# Mutating a minibinder against a papain-family protein domain

An isoleucine on a short helix marked the binding site on the target, a peptidase C1A papain C-terminal domain-containing protein from Characoidei. A 64-residue minibinder was mutated against it, and each variant was compared with the parent sequence, the best design up to that point. All structures and binding changes came from computational modelling, not measurement.

Target sequence: MEGKCRFNKEKVYATCRDVKVLNRIIYKEKTLREAVAIEGPISADIDVSRITFRLYDSGVYDDPFCSSSSLNHAVLVVGYDVTVNGQKYWLVKNSWGVAWGEKGYIKMARNKNMCGIASNAVYPVV

Starting binder: MTLDEVRSVYRSMPEYSYRRAYEKLPAYREEMRRDVMPGLSPEERAATERLFDLHAEALAELAA

Predicted starting complex, target first:
């Protein structure tokens, strides 16, 4: 485990532990993307306790202090895309009415497990 | 959370987004005081008020 990471000459820019954490996030997010593409909307649990989340209006939400483990709200991941500036995001339907966010939706940064979007997503495994 | 950490989150947003957050913050803060904070312990309520103070200061600076 530790020794394998120490001897990997191809991964010179981060610690072995940091690389393993990033890879798990990317894998989980890839699985979620595939599930959304195949099955349509996917239920996910996220952390909505951040004041920045409650005050979200538009754009791609990216708060690095949002929790990936203290999940307290269910949302629907309905799609994914990328902005013209190259920001990858999840299109997420919230349940706080059409006046919140972008007509009731939020674009959440993708490939960062933002607010735990991929931590407890329910997707088919057949 | 520190003020610098809160500043960095809002600074990463488009201008129209943090200006809207600044406009909405007072009403959301009053909603929290009315609907949520009465059920919190004194320590939790104080921590919540400090967190709102940080967000208010960061947004006032950016939206000015």
């Amino acid at each position: 485990m530790e020794g394998k990471c120490r001897f990997n000459k191809e991964k010179v820019y981060a610690t072995c532990r940091d690389v393993k954490v990033l890879n798990r996030i990317i894998y989980k997010e890839k699985t979620l993307r595939e599930a959304v593409a195949i099955e349509g909307p996917i239920s996910a649990d996220i952390d909505v306790s951040r004041i920045t989340f409650r005050l979200y209006d538009s754009g791609v939400y990216d708060d690095p202090f949002c929790s990936s483990s203290s999940l307290n709200h269910a949302v629907l991941v309905v799609g994914y895309d990328v902005t013209v500036n190259g920001q990858k995001y999840w299109l997420v339907k919230n349940s706080w009415g059409v006046a919140w966010g972008e007509k009731g939706y939020i674009k959440m940064a993708r490939n960062k497990n933002m607010c735990g979007i991929a931590s407890n997503a329910v997707y088919p495994v057949v | 959370m520190t003020l610098d950490e809160v500043r960095s989150v809002y600074r990463s947003m488009p201008e129209y987004s943090y200006r809207r957050a600044y406009e909405k913050l007072p009403a959301y803060r009053e909603e929290m005081r009315r609907d949520v904070m009465p059920g919190l312990s004194p320590e939790e309520r104080a921590a919540t008020e400090r967190l709102f103070d940080l967000h208010a200061e960061a947004l006032a600076e950016l939206a000015a």

Initially, the binder's first helix lay against target T52, D63 and F65, and the following loop reached S58. Its second helix met I51, R54, L55 and D57, while its third also covered I51.

## L to F at position 51

In simulations, the variant with L to F at binder position 51 was predicted to bind far less favorably than the parent sequence. The leucine, in the third helix, had rested against target I51. A rigid ring may have fitted poorly there, but the variant could not be placed reliably enough to tell.

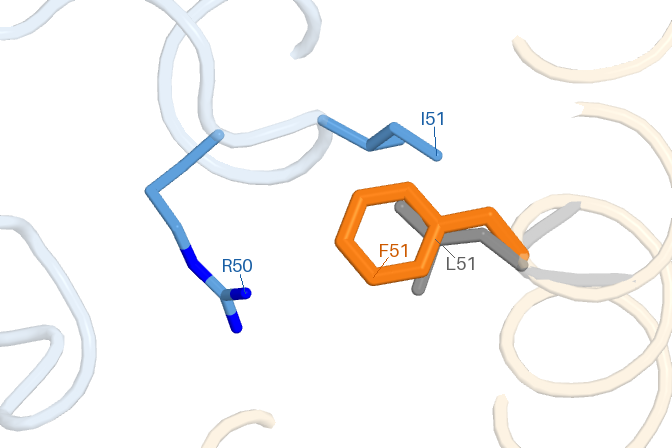
L to F at position 51, overlaid on the earlier pose near target R50 and I51, with the old side chain gray, the new one orange and target residues blue. Dashes in these pictures mark polar contacts in a single prediction; the text counts only contacts that most of the models share.

## E to V at position 5 and Y to T at position 10

With E to V at position 5 and Y to T at position 10, the binder was expected to bind much less tightly. These first-helix residues had touched target F65 and T52, respectively. No dependable pose emerged, and the pair alone could not show which mutation mattered.

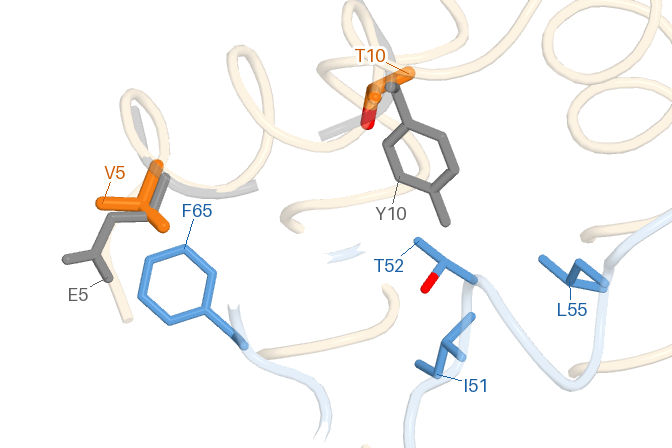
E to V at position 5 and Y to T at position 10, with target I51, T52, L55 and F65.

## K to R at position 24

K to R at position 24 improved predicted binding, and this variant became the parent sequence. The second-helix lysine had grazed target L55, Y56 and D57; arginine brushed R54, L55, Y56 and W100. Binder P14 gained contact with target G59, while binder S17 lost one hydrogen bond to S58. Arginine keeps the charge and offers a broader tip, but such light contacts did not clearly explain the gain.

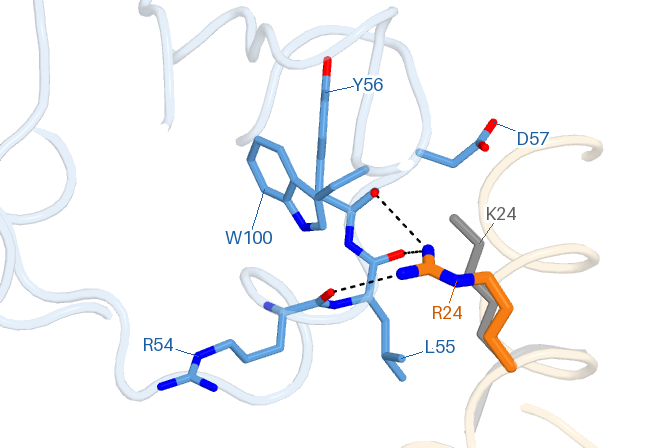
K to R at position 24, with target R54, L55, Y56, D57 and W100.

## M to Y at position 13

The predicted verdict on M to Y at position 13 was a severely impaired binder. The loop methionine had lain against target T52. Tyrosine hydrogen-bonded to that residue's backbone and met Y61, but binder V9 lost target F65. Accommodating the ring may have disturbed neighboring packing.

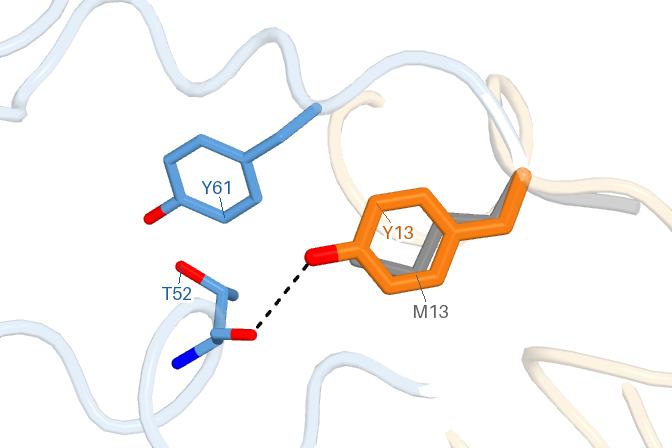
M to Y at position 13, with target T52 and Y61.

## Y to H at position 28

The variant with Y to H at position 28 was predicted to bind far worse. From the second helix, tyrosine had covered target I51, R54 and L55. Histidine is smaller and more polar, but without a trustworthy pose the cause remained unclear.

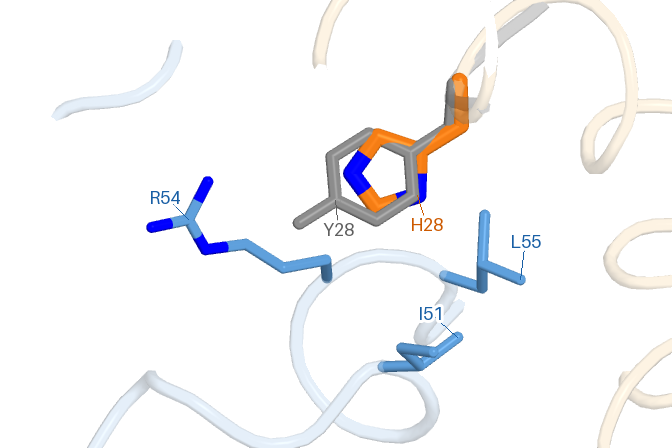
Y to H at position 28, overlaid on the earlier pose near target I51, R54 and L55.

## A to I at position 21

A to I at position 21 seemed unfavorable to binding in the model. Both side chains reached target L55 from the second helix, but binder V9, P14 and Y28 lost target T52, G59 and I51, respectively. The bulkier isoleucine probably propped the surfaces apart.

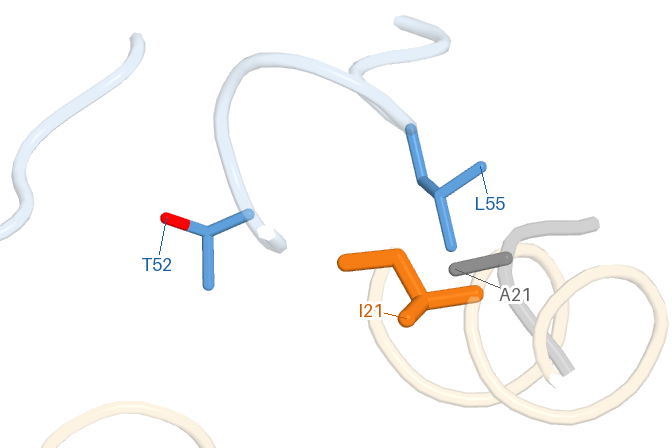
A to I at position 21, with target T52 and L55.

## S to R at position 12 and L to E at position 51

The variant with S to R at position 12 and L to E at position 51 was predicted to bind more favorably, and both mutations were carried forward. The first-helix serine had scarcely reached target D62. Arginine formed a salt bridge with it and lay against P64, despite the like charge of target K112 nearby. Glutamate kept leucine's contact with target I51 and added a salt bridge to R50. Charge pairing plausibly helped, although the two contributions could not be separated.

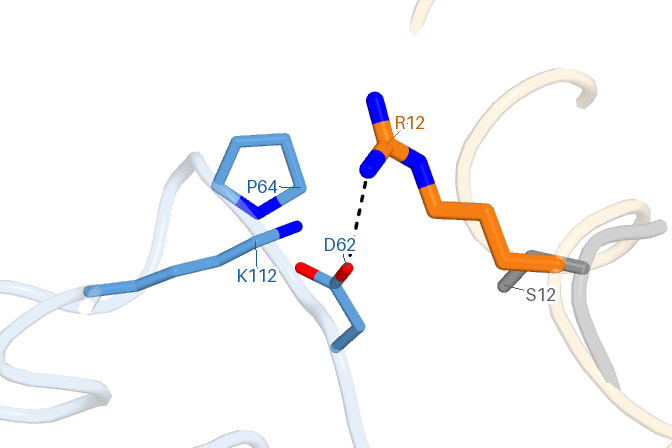
S to R at position 12, with target D62, P64 and K112.

## M to R at position 1 and E to K at position 51

With M to R at position 1 and E to K at position 51, much weaker binding was expected. Methionine had touched target R50 and F65, whereas arginine found no stable partner. Lysine left R50 and I51 for a salt bridge with target E39, and the binder shifted. Both mutations put positive charge where the binder had met R50, suggesting repulsion.

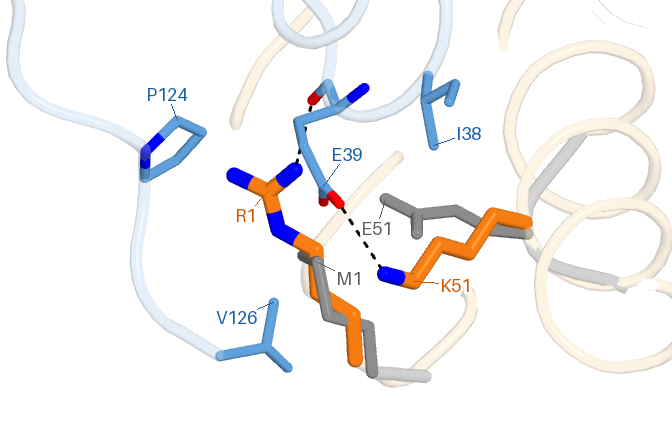
M to R at position 1 and E to K at position 51, with the old binder overlaid on the new pose near target I38, E39, P124 and V126.

## Y to F at position 28

After Y to F at position 28, predicted binding was comparable. Phenylalanine retained the contacts with target I51, R54 and L55, so the hydroxyl appeared dispensable. The parent sequence kept tyrosine.

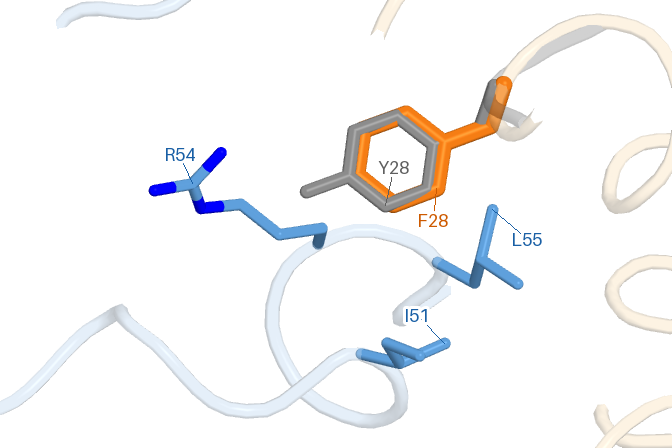
Y to F at position 28, with target I51, R54 and L55.

## S to N at position 17

The computed verdict on S to N at position 17 was an improved binder, which became the parent sequence. The loop serine had hydrogen-bonded to the backbone of target S58; the longer asparagine bonded to and rested against D57, an apparently better partner. Binder M13 gained target Y61 and D62, and binder V9 traded T52 for P64, although binder M1 and R12 lost some packing.

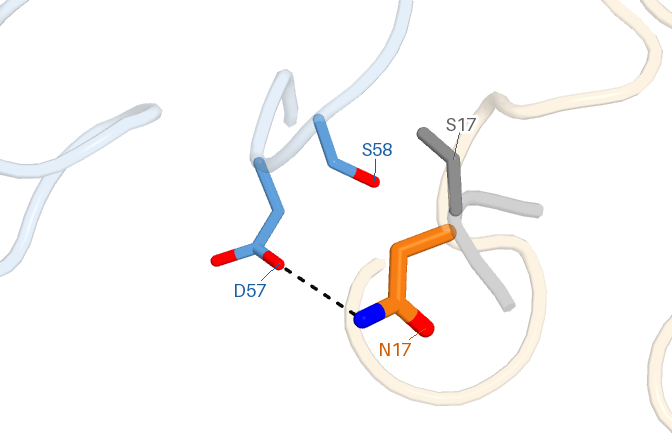
S to N at position 17, with target D57 and S58.

## E to V at position 5 and Y to F at position 28

The variant combining E to V at position 5 with Y to F at position 28 was predicted to bind about as well, and was not retained. Both positions kept their contacts, while binder R24 exchanged target L55 for a salt bridge to D57 and a hydrogen bond to the A99 backbone. Valine's acceptability beside target F65 suggested that position 10 had caused the earlier loss with threonine.

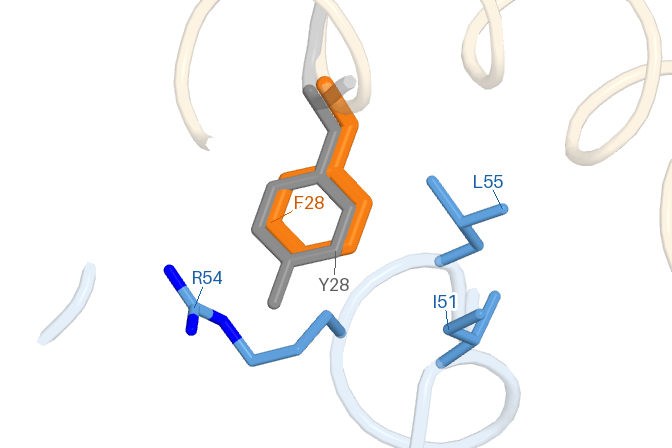
Y to F at position 28, with target I51, R54 and L55.

## Y to E at position 28

Y to E at position 28 seemed inconsequential for modelled binding, and tyrosine stayed. Glutamate lost target I51 but kept R54 and L55, forming a salt bridge with R54, which binder M32 also now touched. Charge pairing may have offset the lost ring. Since a polar residue was acceptable here, polarity alone could not explain the histidine result.

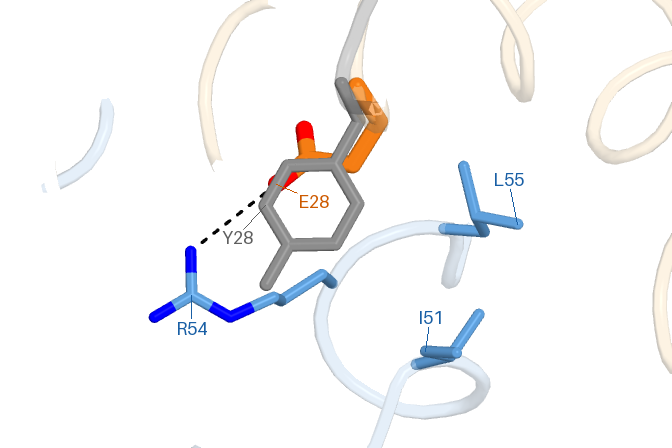
Y to E at position 28, with target I51, R54 and L55.

## M to N at position 1 and E to A at position 15

In simulations, the variant with M to N at position 1 and E to A at position 15 was predicted to bind as favorably as the parent sequence, which was kept. Asparagine preserved contact with target F65 and added a hydrogen bond to R50. Position 15, in the loop, bonded to target S58 through its own backbone, so alanine could do the same.

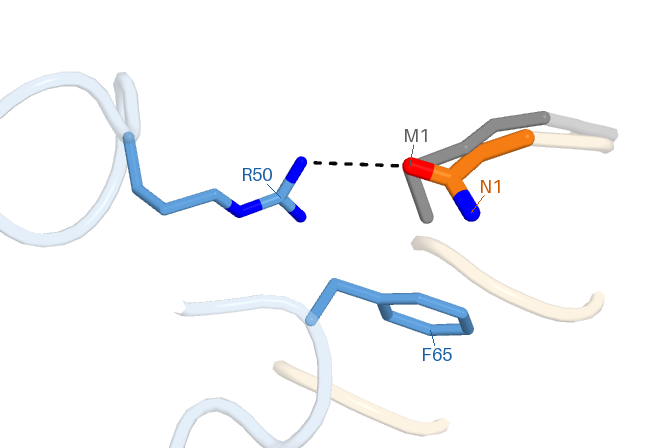
M to N at position 1, with target R50 and F65.

## M to N at position 13 and E to F at position 51

With M to N at position 13 and E to F at position 51, the binder was expected to bind less tightly. Asparagine gave up target T52, Y61 and D62, instead touching G59 and hydrogen-bonding to the backbones of S58 and V60. Phenylalanine lost the salt bridge to target R50 and only skimmed I51. Either mutation could have been responsible.

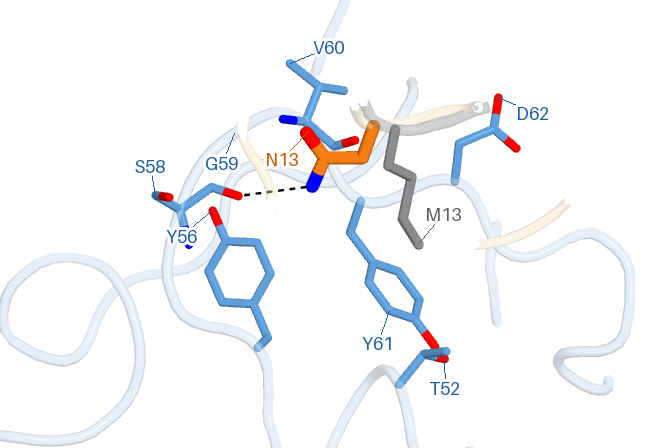
M to N at position 13, with target T52, Y56, S58, G59, V60, Y61 and D62.

## Y to S at position 10

Y to S at position 10 made predicted binding poorer. Tyrosine had leaned on target T52, but serine held no lasting contact, probably being too short. Binder R12 gained a hydrogen bond to the backbone of target D62, evidently without compensating.

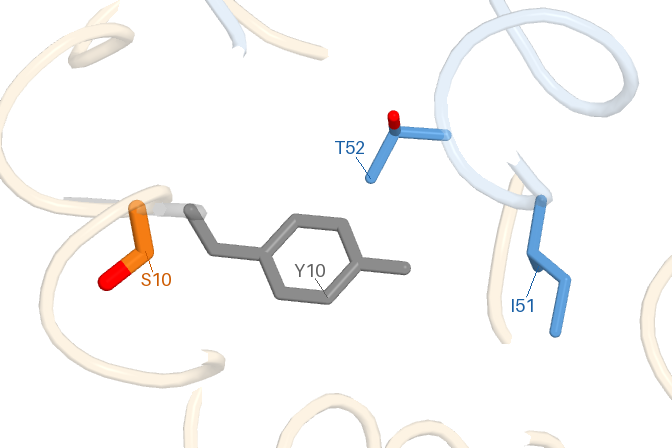
Y to S at position 10, with target I51 and T52.

## Y to N at position 10

The predicted verdict on Y to N at position 10 was a greatly impaired binder. Asparagine hardly reached target T52, and binder Y16 lost its packing there too. Like the serine and threonine variants, this suggested that a small polar side chain could not replace the ring.

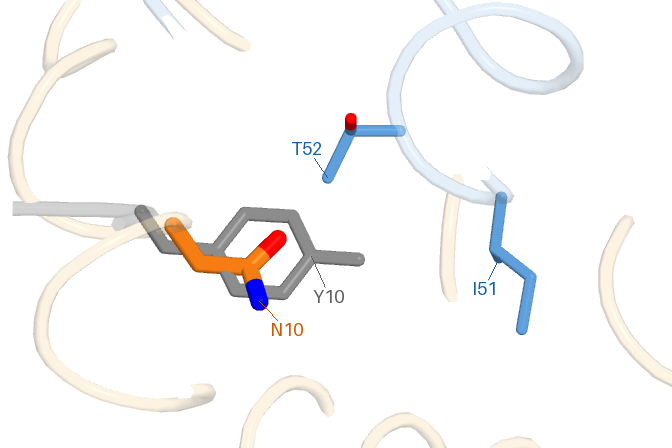
Y to N at position 10, with target I51 and T52.

## What the predictions favored

The best design carried S to R at position 12, S to N at position 17, K to R at position 24 and L to E at position 51. Its interface was modelled with confidence, and it was predicted to bind far better than the starting binder.

Final binder: MTLDEVRSVYRRMPEYNYRRAYERLPAYREEMRRDVMPGLSPEERAATEREFDLHAEALAELAA

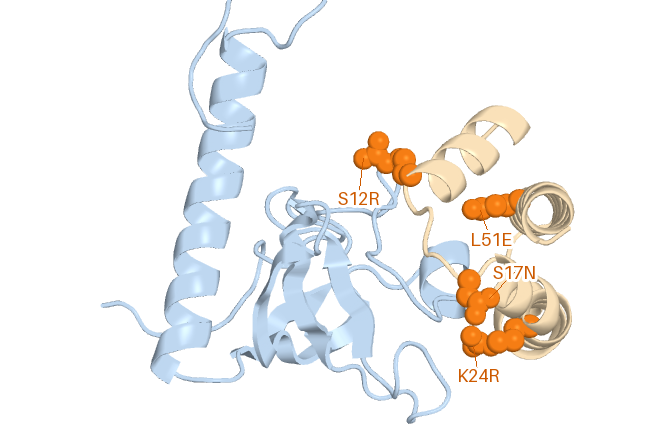
The final complex, with the target pale blue, the binder pale orange and the mutated side chains as orange spheres.

The predictions favored close packing over target I51, T52, L55 and F65. Binder Y10 and the flexible M13 suited T52, small A21 and long R24 suited the area around L55, and V9 lay against F65. Binder F52 and H55 covered target I51 but were never varied. Position 28 accepted tyrosine, phenylalanine or glutamate, and positions 1, 5 and 15 allowed some substitution.

Around this patch, the predictions favored complementary polar groups: binder N17 and R20 at target D57 and, tested as a pair, binder R12 at D62 and binder E51 at R50. They disfavored small polar residues at binder position 10, tyrosine at 13, isoleucine at 21, histidine at 28, phenylalanine at 51, and positive charges at 1 and 51 together.